User: What surface of this bacterial heme-binding protein does the antibody Fv cover?

Target: MKNLTLITAQELLARGVDLMRHYPGKAACFSVCDQYGFLISFWRMDDAPVRSIQLAQQKAYTCARIGSGTDAFLARLRREDIPIAYFCDPLLTALPGGAVLHGGQGNVIGGVGVSGLAPDEDQAIANKLAGSISGSGIEQT

Starting Fv: VH: QVQLVQSGAEVKKPGSSVKVSCKASGGTFSSDVVHWVRQAPGQGLEWIGRINLIFDSTNYNQKFKGRATITADKSTSTAYMELSSLRSEDTAVYYCARGPFYRSGILDYWGQGTLVTVSS VL: QIQLTQSPSSLSASVGDRVTITCSASSSIKIIYWYQQKPGKAPKAWIYYTDLLESGVPSRFSGSGSGTDYTLTISSLQPEDFATYYCQQENFFLFTFGGGTKVEIK

Predicted complex (target, then binder):
Amino acid sequence: MKNLTLITAQELLARGVDLMRHYPGKAACFSVCDQYGFLISFWRMDDAPVRSIQLAQQKAYTCARIGSGTDAFLARLRREDIPIAYFCDPLLTALPGGAVLHGGQGNVIGGVGVSGLAPDEDQAIANKLAGSISGSGIEQT
Amino acid sequence: QVQLVQSGAEVKKPGSSVKVSCKASGGTFSSDVVHWVRQAPGQGLEWIGRINLIFDSTNYNQKFKGRATITADKSTSTAYMELSSLRSEDTAVYYCARGPFYRSGILDYWGQGTLVTVSS
Amino acid sequence: QIQLTQSPSSLSASVGDRVTITCSASSSIKIIYWYQQKPGKAPKAWIYYTDLLESGVPSRFSGSGSGTDYTLTISSLQPEDFATYYCQQENFFLFTFGGGTKVEIK
């Protein structure tokens, strides 16, 4: 079974740090997990907010477990008027900044999480990172 | 400032191989991703493959798998692309292009190109 | 494997015109990159991650799009903008280029 590799995860994290040059003076945390929500790699920029350490990991985790970006998850919870606690999983977060990583058949192969900016800015970065993993051609590595 | 200097033009016969070099200066070669892209006369750009120099890992366009080999020598800051079993449709300008590891999604520095002509 | 179709393949325009170039993907993608190439020269990186301008790219350039349809727009064409523009997508570090759009002086 082909899984998201450490090399792929580290390239995504590096691209996340590079995108932070558009946010001068700001710092963030970046996390990539596998299809089950287990951590593959995590990077913390110097001076990233302490709360972002866990939140980046929870955003990535949520994407793998729920199968949607955390922005879409938040919209779902609001639309359905369902408290997040009903999922019985304290690792979930509905804070925007998480995006799903899809494989060649459109299946979930992992998640990426970004935390340290405004929620919509975190989400924009996460979406750009996930865009490098669009699913086509994965079986041809 | 980053500069990529490629080897000179080559004329090859069908069935033979060519190895194009790409020497980097003005940056940290060992933390780069180096890509190879070709352009047939009057045609668009075609990606061949890349090498990630941090992890020594390669990725190839399926069209060239089995024919293209991308390597590097970090001690001389030189990347190589070898294309075997040449055909006339392989006539093109071959470019190397690089970016830092953290920007490997974009090709921000390009070599001058190497014309490879395949004719009998 | 995703195919990228650029349209038009060429266009003629005057200085000051608004120019729009399209790049259509054979299936849905999330981001696109753009390059500018002048005759006899290697391509230059121009727009990355769909809408972010490379350093030194004038603000008259913009990128947008989602799904299968992406655009590069020049708000007021300048003499130095006459070139061929290529789109490119990335999927698991595998690259595909579009066929190019040549922007010519009218």
């Amino acid at each position: 079974m082909k899984n998201l590799t450490l090399i792929t995860a580290q390239e995504l994290l590096a691209r996340g740090v590079d995108l932070m040059r558009h946010y001068p003076g700001k710092a963030a945390c970046f996390s990539v997990c596998d299809q089950y929500g287990f951590l593959i790699s995590f990077w913390r920029m110097d001076d990233a907010p302490v709360r972002s350490i866990q939140l980046a990991q929870q955003k990535a985790y949520t994407c793998a477990r729920i199968g949607s970006g955390t922005d879409a998850f938040l919209a779902r919870l609001r639309r359905e008027d369902i408290p997040i606690a009903y999922f019985c999983d304290p690792l979930l977060t509905a804070l925007p900044g998480g995006a799903v990583l899809h494989g060649g058949q459109g299946n979930v192969i992992g998640g990426v999480g970004v935390s340290g900016l405004a929620p919509d800015e975190d989400q924009a970065i996460a979406n750009k990172l996930a865009g490098s993993i669009s699913g086509s051609g994965i079986e041809q590595t | 400032q980053v500069q990529l200097v490629q080897s000179g033009a080559e004329v090859k016969k069908p069935g033979s191989s060519v190895k194009v070099s790409c020497k980097a200066s003005g940056g940290t070669f060992s933390s780069d991703v180096v890509h190879w892209v070709r352009q047939a006369p009057g045609q668009g750009l075609e990606w061949i493959g890349r090498i990630n120099l941090i992890f020594d890992s390669t990725n190839y366009n399926q069209k060239f798998k089995g024919r293209a080999t991308i390597t590097a020598d970090k001690s001389t800051s030189t990347a190589y692309m070898e294309l075997s079993s040449l055909r006339s449709e392989d006539t093109a300008v071959y470019y190397c292009a690089r970016g830092p590891f953290y920007r490997s999604g974009i090709l921000d520095y390009w070599g001058q190109g190497t014309l490879v002509t395949v004719s009998s | 494997q995703i195919q990228l179709t650029q349209s038009p393949s060429s266009l003629s325009a005057s200085v000051g015109d608004r120019v729009t170039i399209t790049c259509s993907a054979s299936s849905s993608i999330k981001i696109i990159y753009w390059y500018q190439q002048k005759p006899g020269k290697a391509p230059k990186a121009w727009i990355y991650y769909t809408d972010l301008l490379e350093s030194g790219v004038p603000s008259r350039f913009s990128g947008s799009g989602s799904g299968t349809d992406y655009t590069l727009t020049i708000s007021s064409l300048q003499p130095e903008d006459f070139a061929t523009y290529y789109c490119q997508q990335e999927n698991f570090f595998l690259f595909t280029f579009g066929g190019g759009t040549k922007v010519e002086i009218k």

Reply: It covers a largely helical surface, including target Glu11, Arg15, Asp18 and Lys128, and the loop around Ser134. Antibody residues carry HC for heavy chain or LC for light chain, while unprefixed residues are the target's. Numbering is sequential along each chain. All structures and outcomes are computed rather than measured, with each effect reflecting how a structure prediction model rates the interface.

User: What does HC Ser104→Asp do?

Reply: This CDR-H3 serine hydrogen-bonds to target Glu11 and Arg15. Predicted affinity decreases sharply, and the variant cannot be placed reliably. A carboxylate beside Glu11 probably causes repulsion.

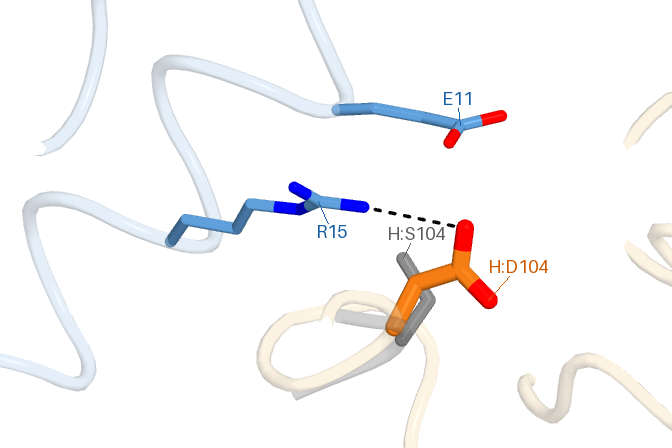
HC Ser104→Asp is shown with the old side chain gray, the new one orange, and target Glu11 and Arg15 blue. Throughout, dashed lines are the polar contacts of just the one model drawn; a bond that most other predictions lack is treated as absent in the text.

User: And LC Asn91→Gln?

Reply: The CDR-L3 asparagine touches Ser134 and hydrogen-bonds to it and to the Ser134 and Gly135 backbone. The variant is expected to be a weaker binder. Glutamine keeps only the Ser134 backbone bond, and LC Phe92 loses its backbone bond with Ser132, so the extra length may unsettle the loop.

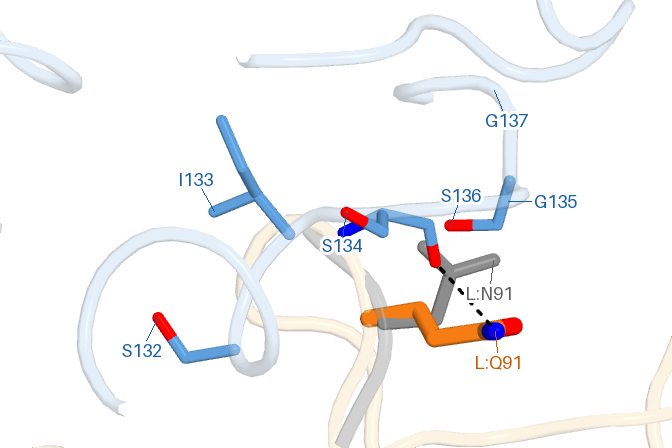
LC Asn91→Gln is shown beside target Ser132 through Gly137.

User: What about LC Lys30→Tyr?

Reply: This CDR-L1 lysine rests on Gly131. Predicted affinity decreases. Tyrosine also reaches Ser134, but LC Asn91 loses packing and a hydrogen bond there, suggesting that the ring crowds its neighbour.

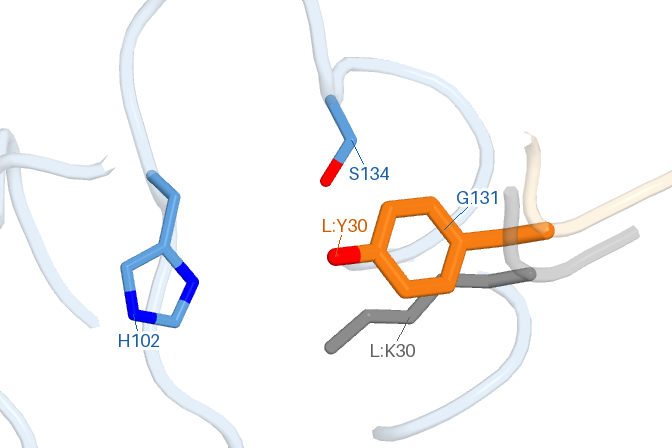
LC Lys30→Tyr appears with target His102, Gly131 and Ser134.

User: How does LC Leu52→Lys fare?

Reply: The CDR-L2 leucine lies against His22 and Lys128. A much weaker binder is expected, with no dependable binding geometry. Lysine plausibly sacrifices nonpolar packing while bringing a like charge near Lys128.

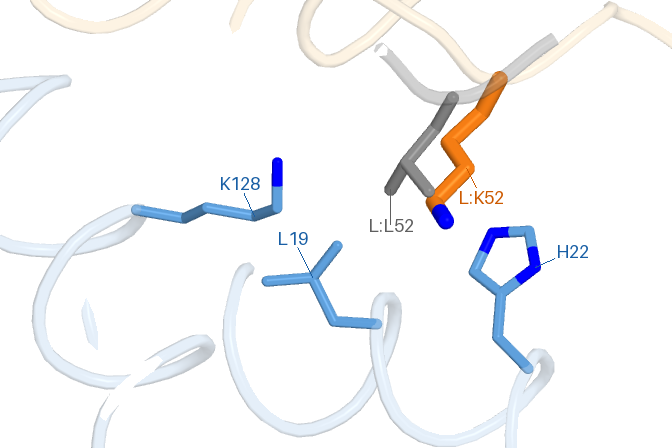
LC Leu52→Lys is drawn with target Leu19, His22 and Lys128.

User: What happens with HC Gly105→Ala?

Reply: This CDR-H3 glycine only grazes Arg15. Predicted affinity increases, and the variant replaces the starting Fv as the working design. Alanine packs against Arg15 and LC Tyr49 gains a backbone hydrogen bond with Lys128, although LC Asn91 loses bonds to Ser134 and Gly135. The methyl may fill a gap and restrain the loop.

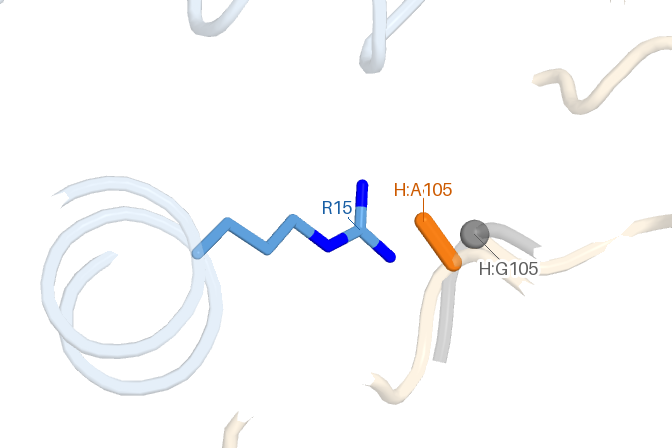
HC Gly105→Ala is shown beside target Arg15.

User: And HC Ala105→Thr?

Reply: Alanine sits against Arg15. Predicted affinity is essentially unchanged, so alanine stays. Threonine keeps that contact, while LC Tyr48 gains packing with Arg21 and LC Phe93 with Ile7. The site seems to tolerate a little more bulk without rewarding it.

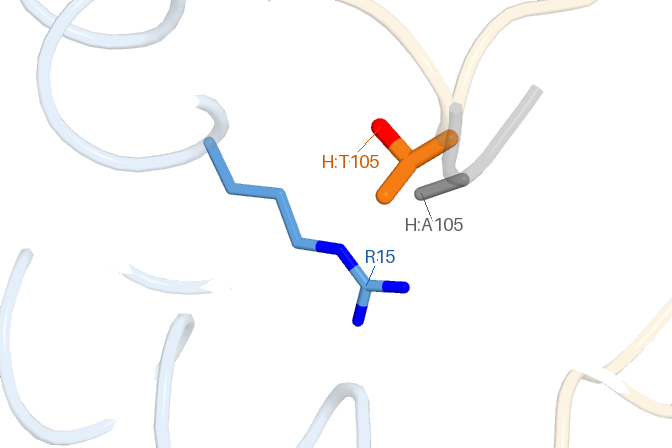
HC Ala105→Thr appears with target Arg15.

User: What about HC Ser104→Thr?

Reply: The serine still hydrogen-bonds to Glu11 and Arg15. This variant is expected to be a stronger binder and becomes the working design. Threonine drops the Arg15 bond but both hydrogen-bonds to and packs against Glu11. Elsewhere, LC Ile29 meets Gly135, LC Phe93 meets Ile7, and LC Phe92 pairs backbones with Ile133. Keeping a neutral hydroxyl while adding a methyl probably improves the fit.

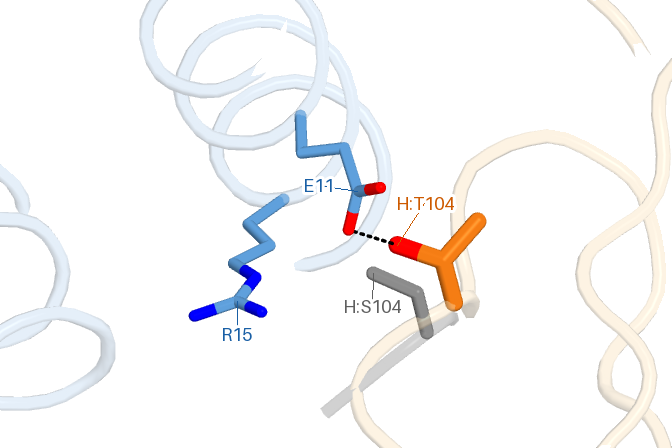
HC Ser104→Thr is drawn with target Glu11 and Arg15.

User: What does LC Tyr49→Glu do?

Reply: This CDR-L2 tyrosine contacts Leu19, Lys128 and Ser132, with a backbone hydrogen bond to Lys128. Predicted affinity decreases greatly, and the binding arrangement becomes uncertain. Glutamate could in principle pair with lysine, but probably cannot replace the ring's broad packing surface.

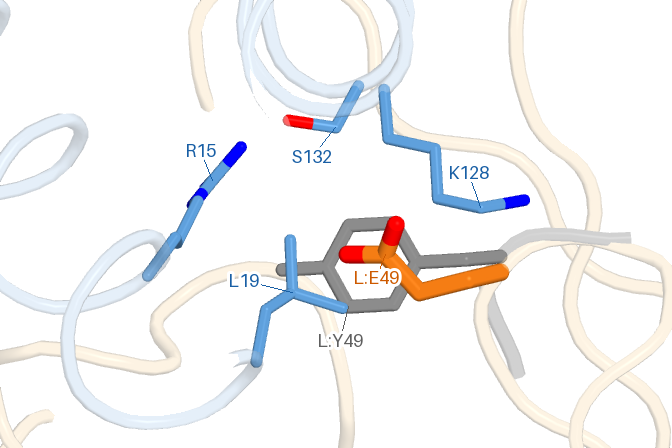
LC Tyr49→Glu, overlaid on the earlier design's pose, appears with target Arg15, Leu19, Lys128 and Ser132.

User: And LC Leu52→Phe?

Reply: Leucine touches His22 and Lys128. The variant is expected to be a weaker binder. Phenylalanine keeps both contacts and adds Leu19, so contacts alone do not explain this. Together with the lysine result, it suggests a preference for leucine's shape as well as its nonpolar character.

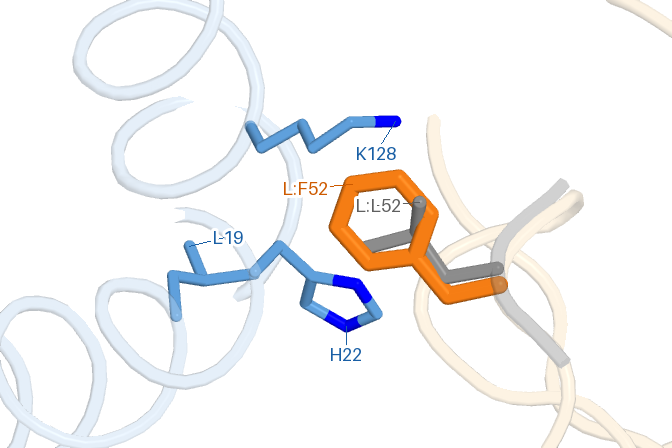
LC Leu52→Phe is shown with target Leu19, His22 and Lys128.

User: How does HC Tyr102→Leu fare?

Reply: The CDR-H3 tyrosine lies across Ala14, Val17 and Asp18. Predicted affinity increases, and leucine joins the working design. It retains Ala14 and Val17 while leaving Asp18. An aliphatic side chain may match this small nonpolar patch better than a long phenol.

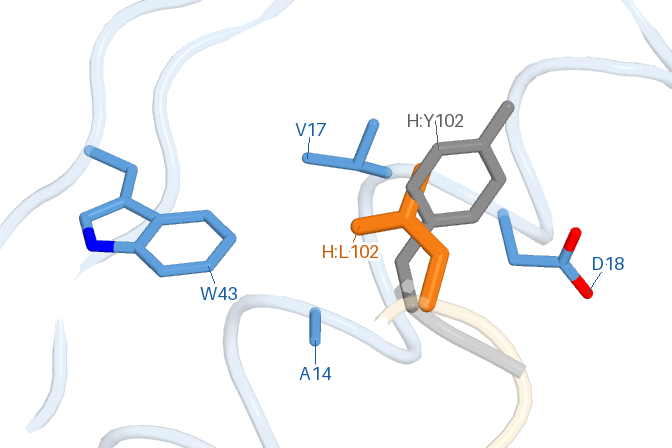
HC Tyr102→Leu appears with target Ala14, Val17, Asp18 and Trp43.

User: What happens with HC Val33→Arg?

Reply: This CDR-H1 valine scarcely reaches Glu11. The substitution is expected to give a far weaker binder. Arginine forms a salt bridge with Glu11, but the antibody shifts and LC Ile31 loses Lys128 and Ser132. HC Arg50 already pairs with Glu11, so another arginine may overcrowd the site.

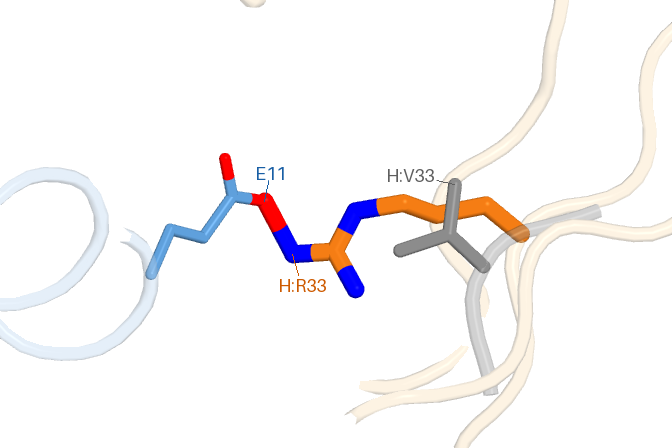
HC Val33→Arg is drawn beside target Glu11.

User: What about LC Asn91→Ser?

Reply: In the working design, asparagine now only brushes Ile133 through Ser136. Predicted affinity stays about level, and asparagine is retained. Serine also merely skims this region, suggesting that a smaller polar residue has little to lose here.

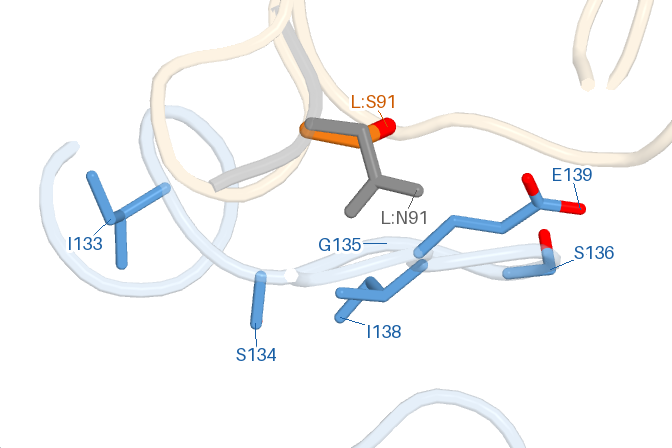
LC Asn91→Ser appears with target Ile133 through Ser136, Ile138 and Glu139.

User: And HC Leu102→Val?

Reply: Leucine covers Ala14 and Val17. With valine, predicted affinity decreases. It loses Val17 and makes only glancing contact with Ala14, Arg15 and Asp18, so it is probably too short for the patch.

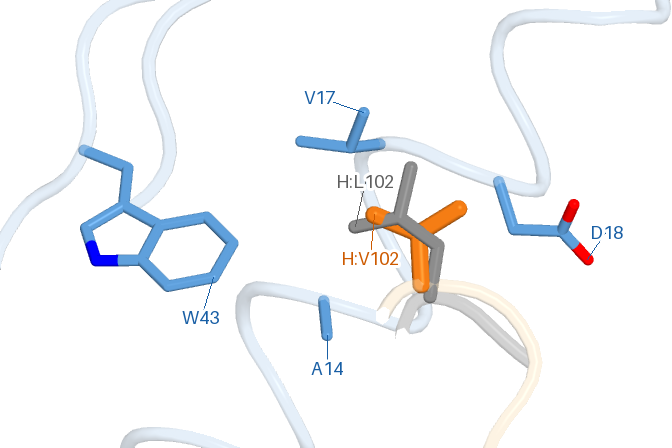
HC Leu102→Val is shown with target Ala14, Val17, Asp18 and Trp43.

User: What does HC Phe101→Tyr do?

Reply: This CDR-H3 phenylalanine now leans on Trp43. A weaker binder is expected. Tyrosine touches Trp43 too, leaving the cause unclear, though its hydroxyl might shed water without finding a partner.

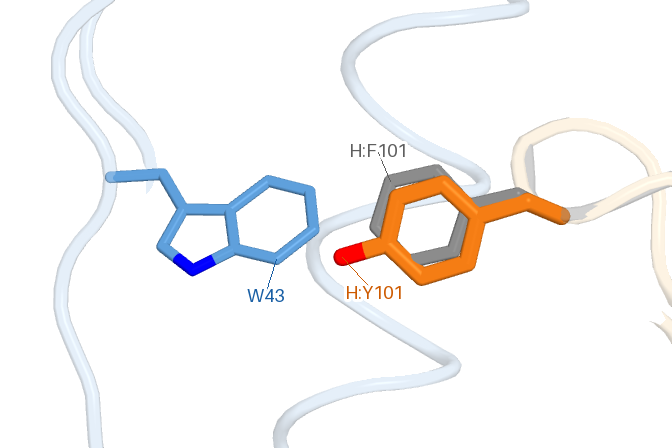
HC Phe101→Tyr is drawn beside target Trp43.

User: How does LC Phe92→Ile fare?

Reply: The CDR-L3 phenylalanine nestles against Ile109, Ile133 and Ser134, and its backbone hydrogen-bonds to that of Ile133. Predicted affinity decreases. The antibody repositions, isoleucine meets Glu11 and Leu12 instead, and LC Phe93 loses Glu11 and Ile133. The ring likely anchors this loop on the target's isoleucines.

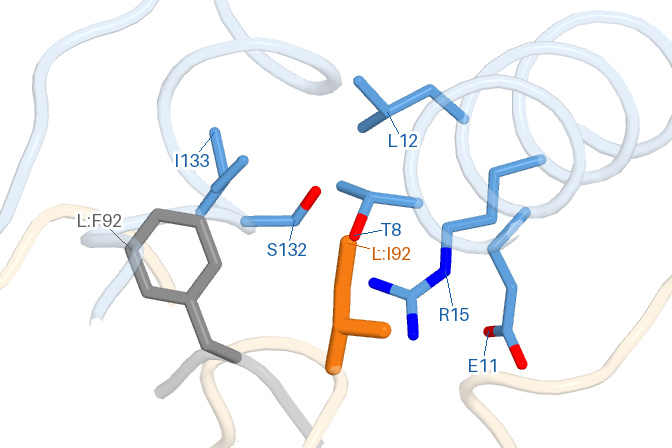
LC Phe92→Ile, with the old binder overlaid on the new pose, appears with target Thr8, Glu11, Leu12, Arg15, Ser132 and Ile133.

User: What about LC Glu90→Pro?

Reply: This CDR-L3 glutamate forms a salt bridge with Arg15. Predicted affinity decreases steeply. Proline has only a backbone hydrogen bond with Arg15, the antibody moves, and HC Thr104 loses its hold on Glu11. Both the missing charge and proline's restricted backbone may contribute.

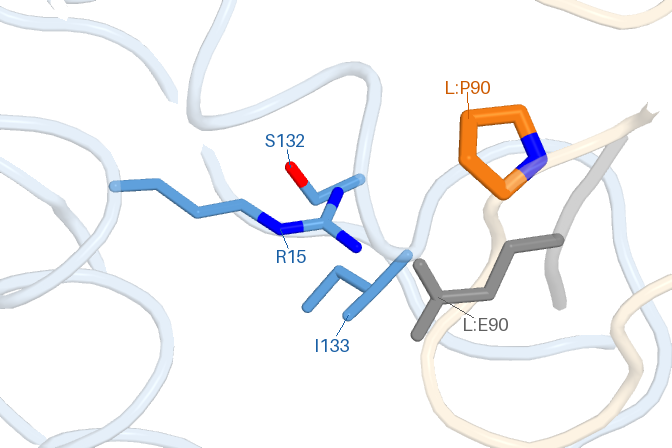
LC Glu90→Pro is shown with target Arg15, Ser132 and Ile133.

User: Which design comes out best overall?

Reply: The working design with HC Tyr102→Leu, HC Ser104→Thr and HC Gly105→Ala does. It is expected to be a much stronger binder than the starting Fv, and its interface is confidently modelled.

Its sequence: VH: QVQLVQSGAEVKKPGSSVKVSCKASGGTFSSDVVHWVRQAPGQGLEWIGRINLIFDSTNYNQKFKGRATITADKSTSTAYMELSSLRSEDTAVYYCARGPFLRTAILDYWGQGTLVTVSS VL: QIQLTQSPSSLSASVGDRVTITCSASSSIKIIYWYQQKPGKAPKAWIYYTDLLESGVPSRFSGSGSGTDYTLTISSLQPEDFATYYCQQENFFLFTFGGGTKVEIK

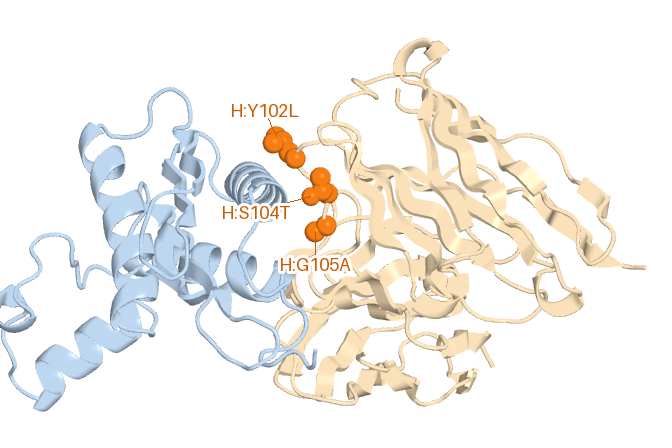
The whole final complex shows the target pale blue, the binder pale orange, and the side chains changed from the start as orange spheres.

User: What does this target want from a binder?

Reply: The predictions favor closely fitted CDR-H3 side chains along the target helix: HC Leu102 on Ala14 and Val17, the neutral hydroxyl and methyl of HC Thr104 at Glu11, and a small residue such as HC Ala105 against Arg15.

They also favor keeping aromatic rings, with HC Phe101 on Trp43, LC Tyr49 on Leu19 and Lys128, and LC Phe92 on Ile109 and Ile133, plus aliphatic LC Leu52 at His22. Opposite charges complete the modelled interface: LC Glu90 with Arg15, HC Arg50 with Glu11, HC Arg103 with Asp18, and LC Asp51 with Lys128, though only the first pair is probed by a substitution.

Above all, the predictions argue against new charges at HC 33, HC 104, LC 49 and LC 52, and against proline at LC 90. They also disfavor the bulkier replacements at LC 30, LC 52, LC 91 and HC 101, and a side chain too short to reach at HC 102. An added contact, even a salt bridge, does not by itself increase predicted affinity.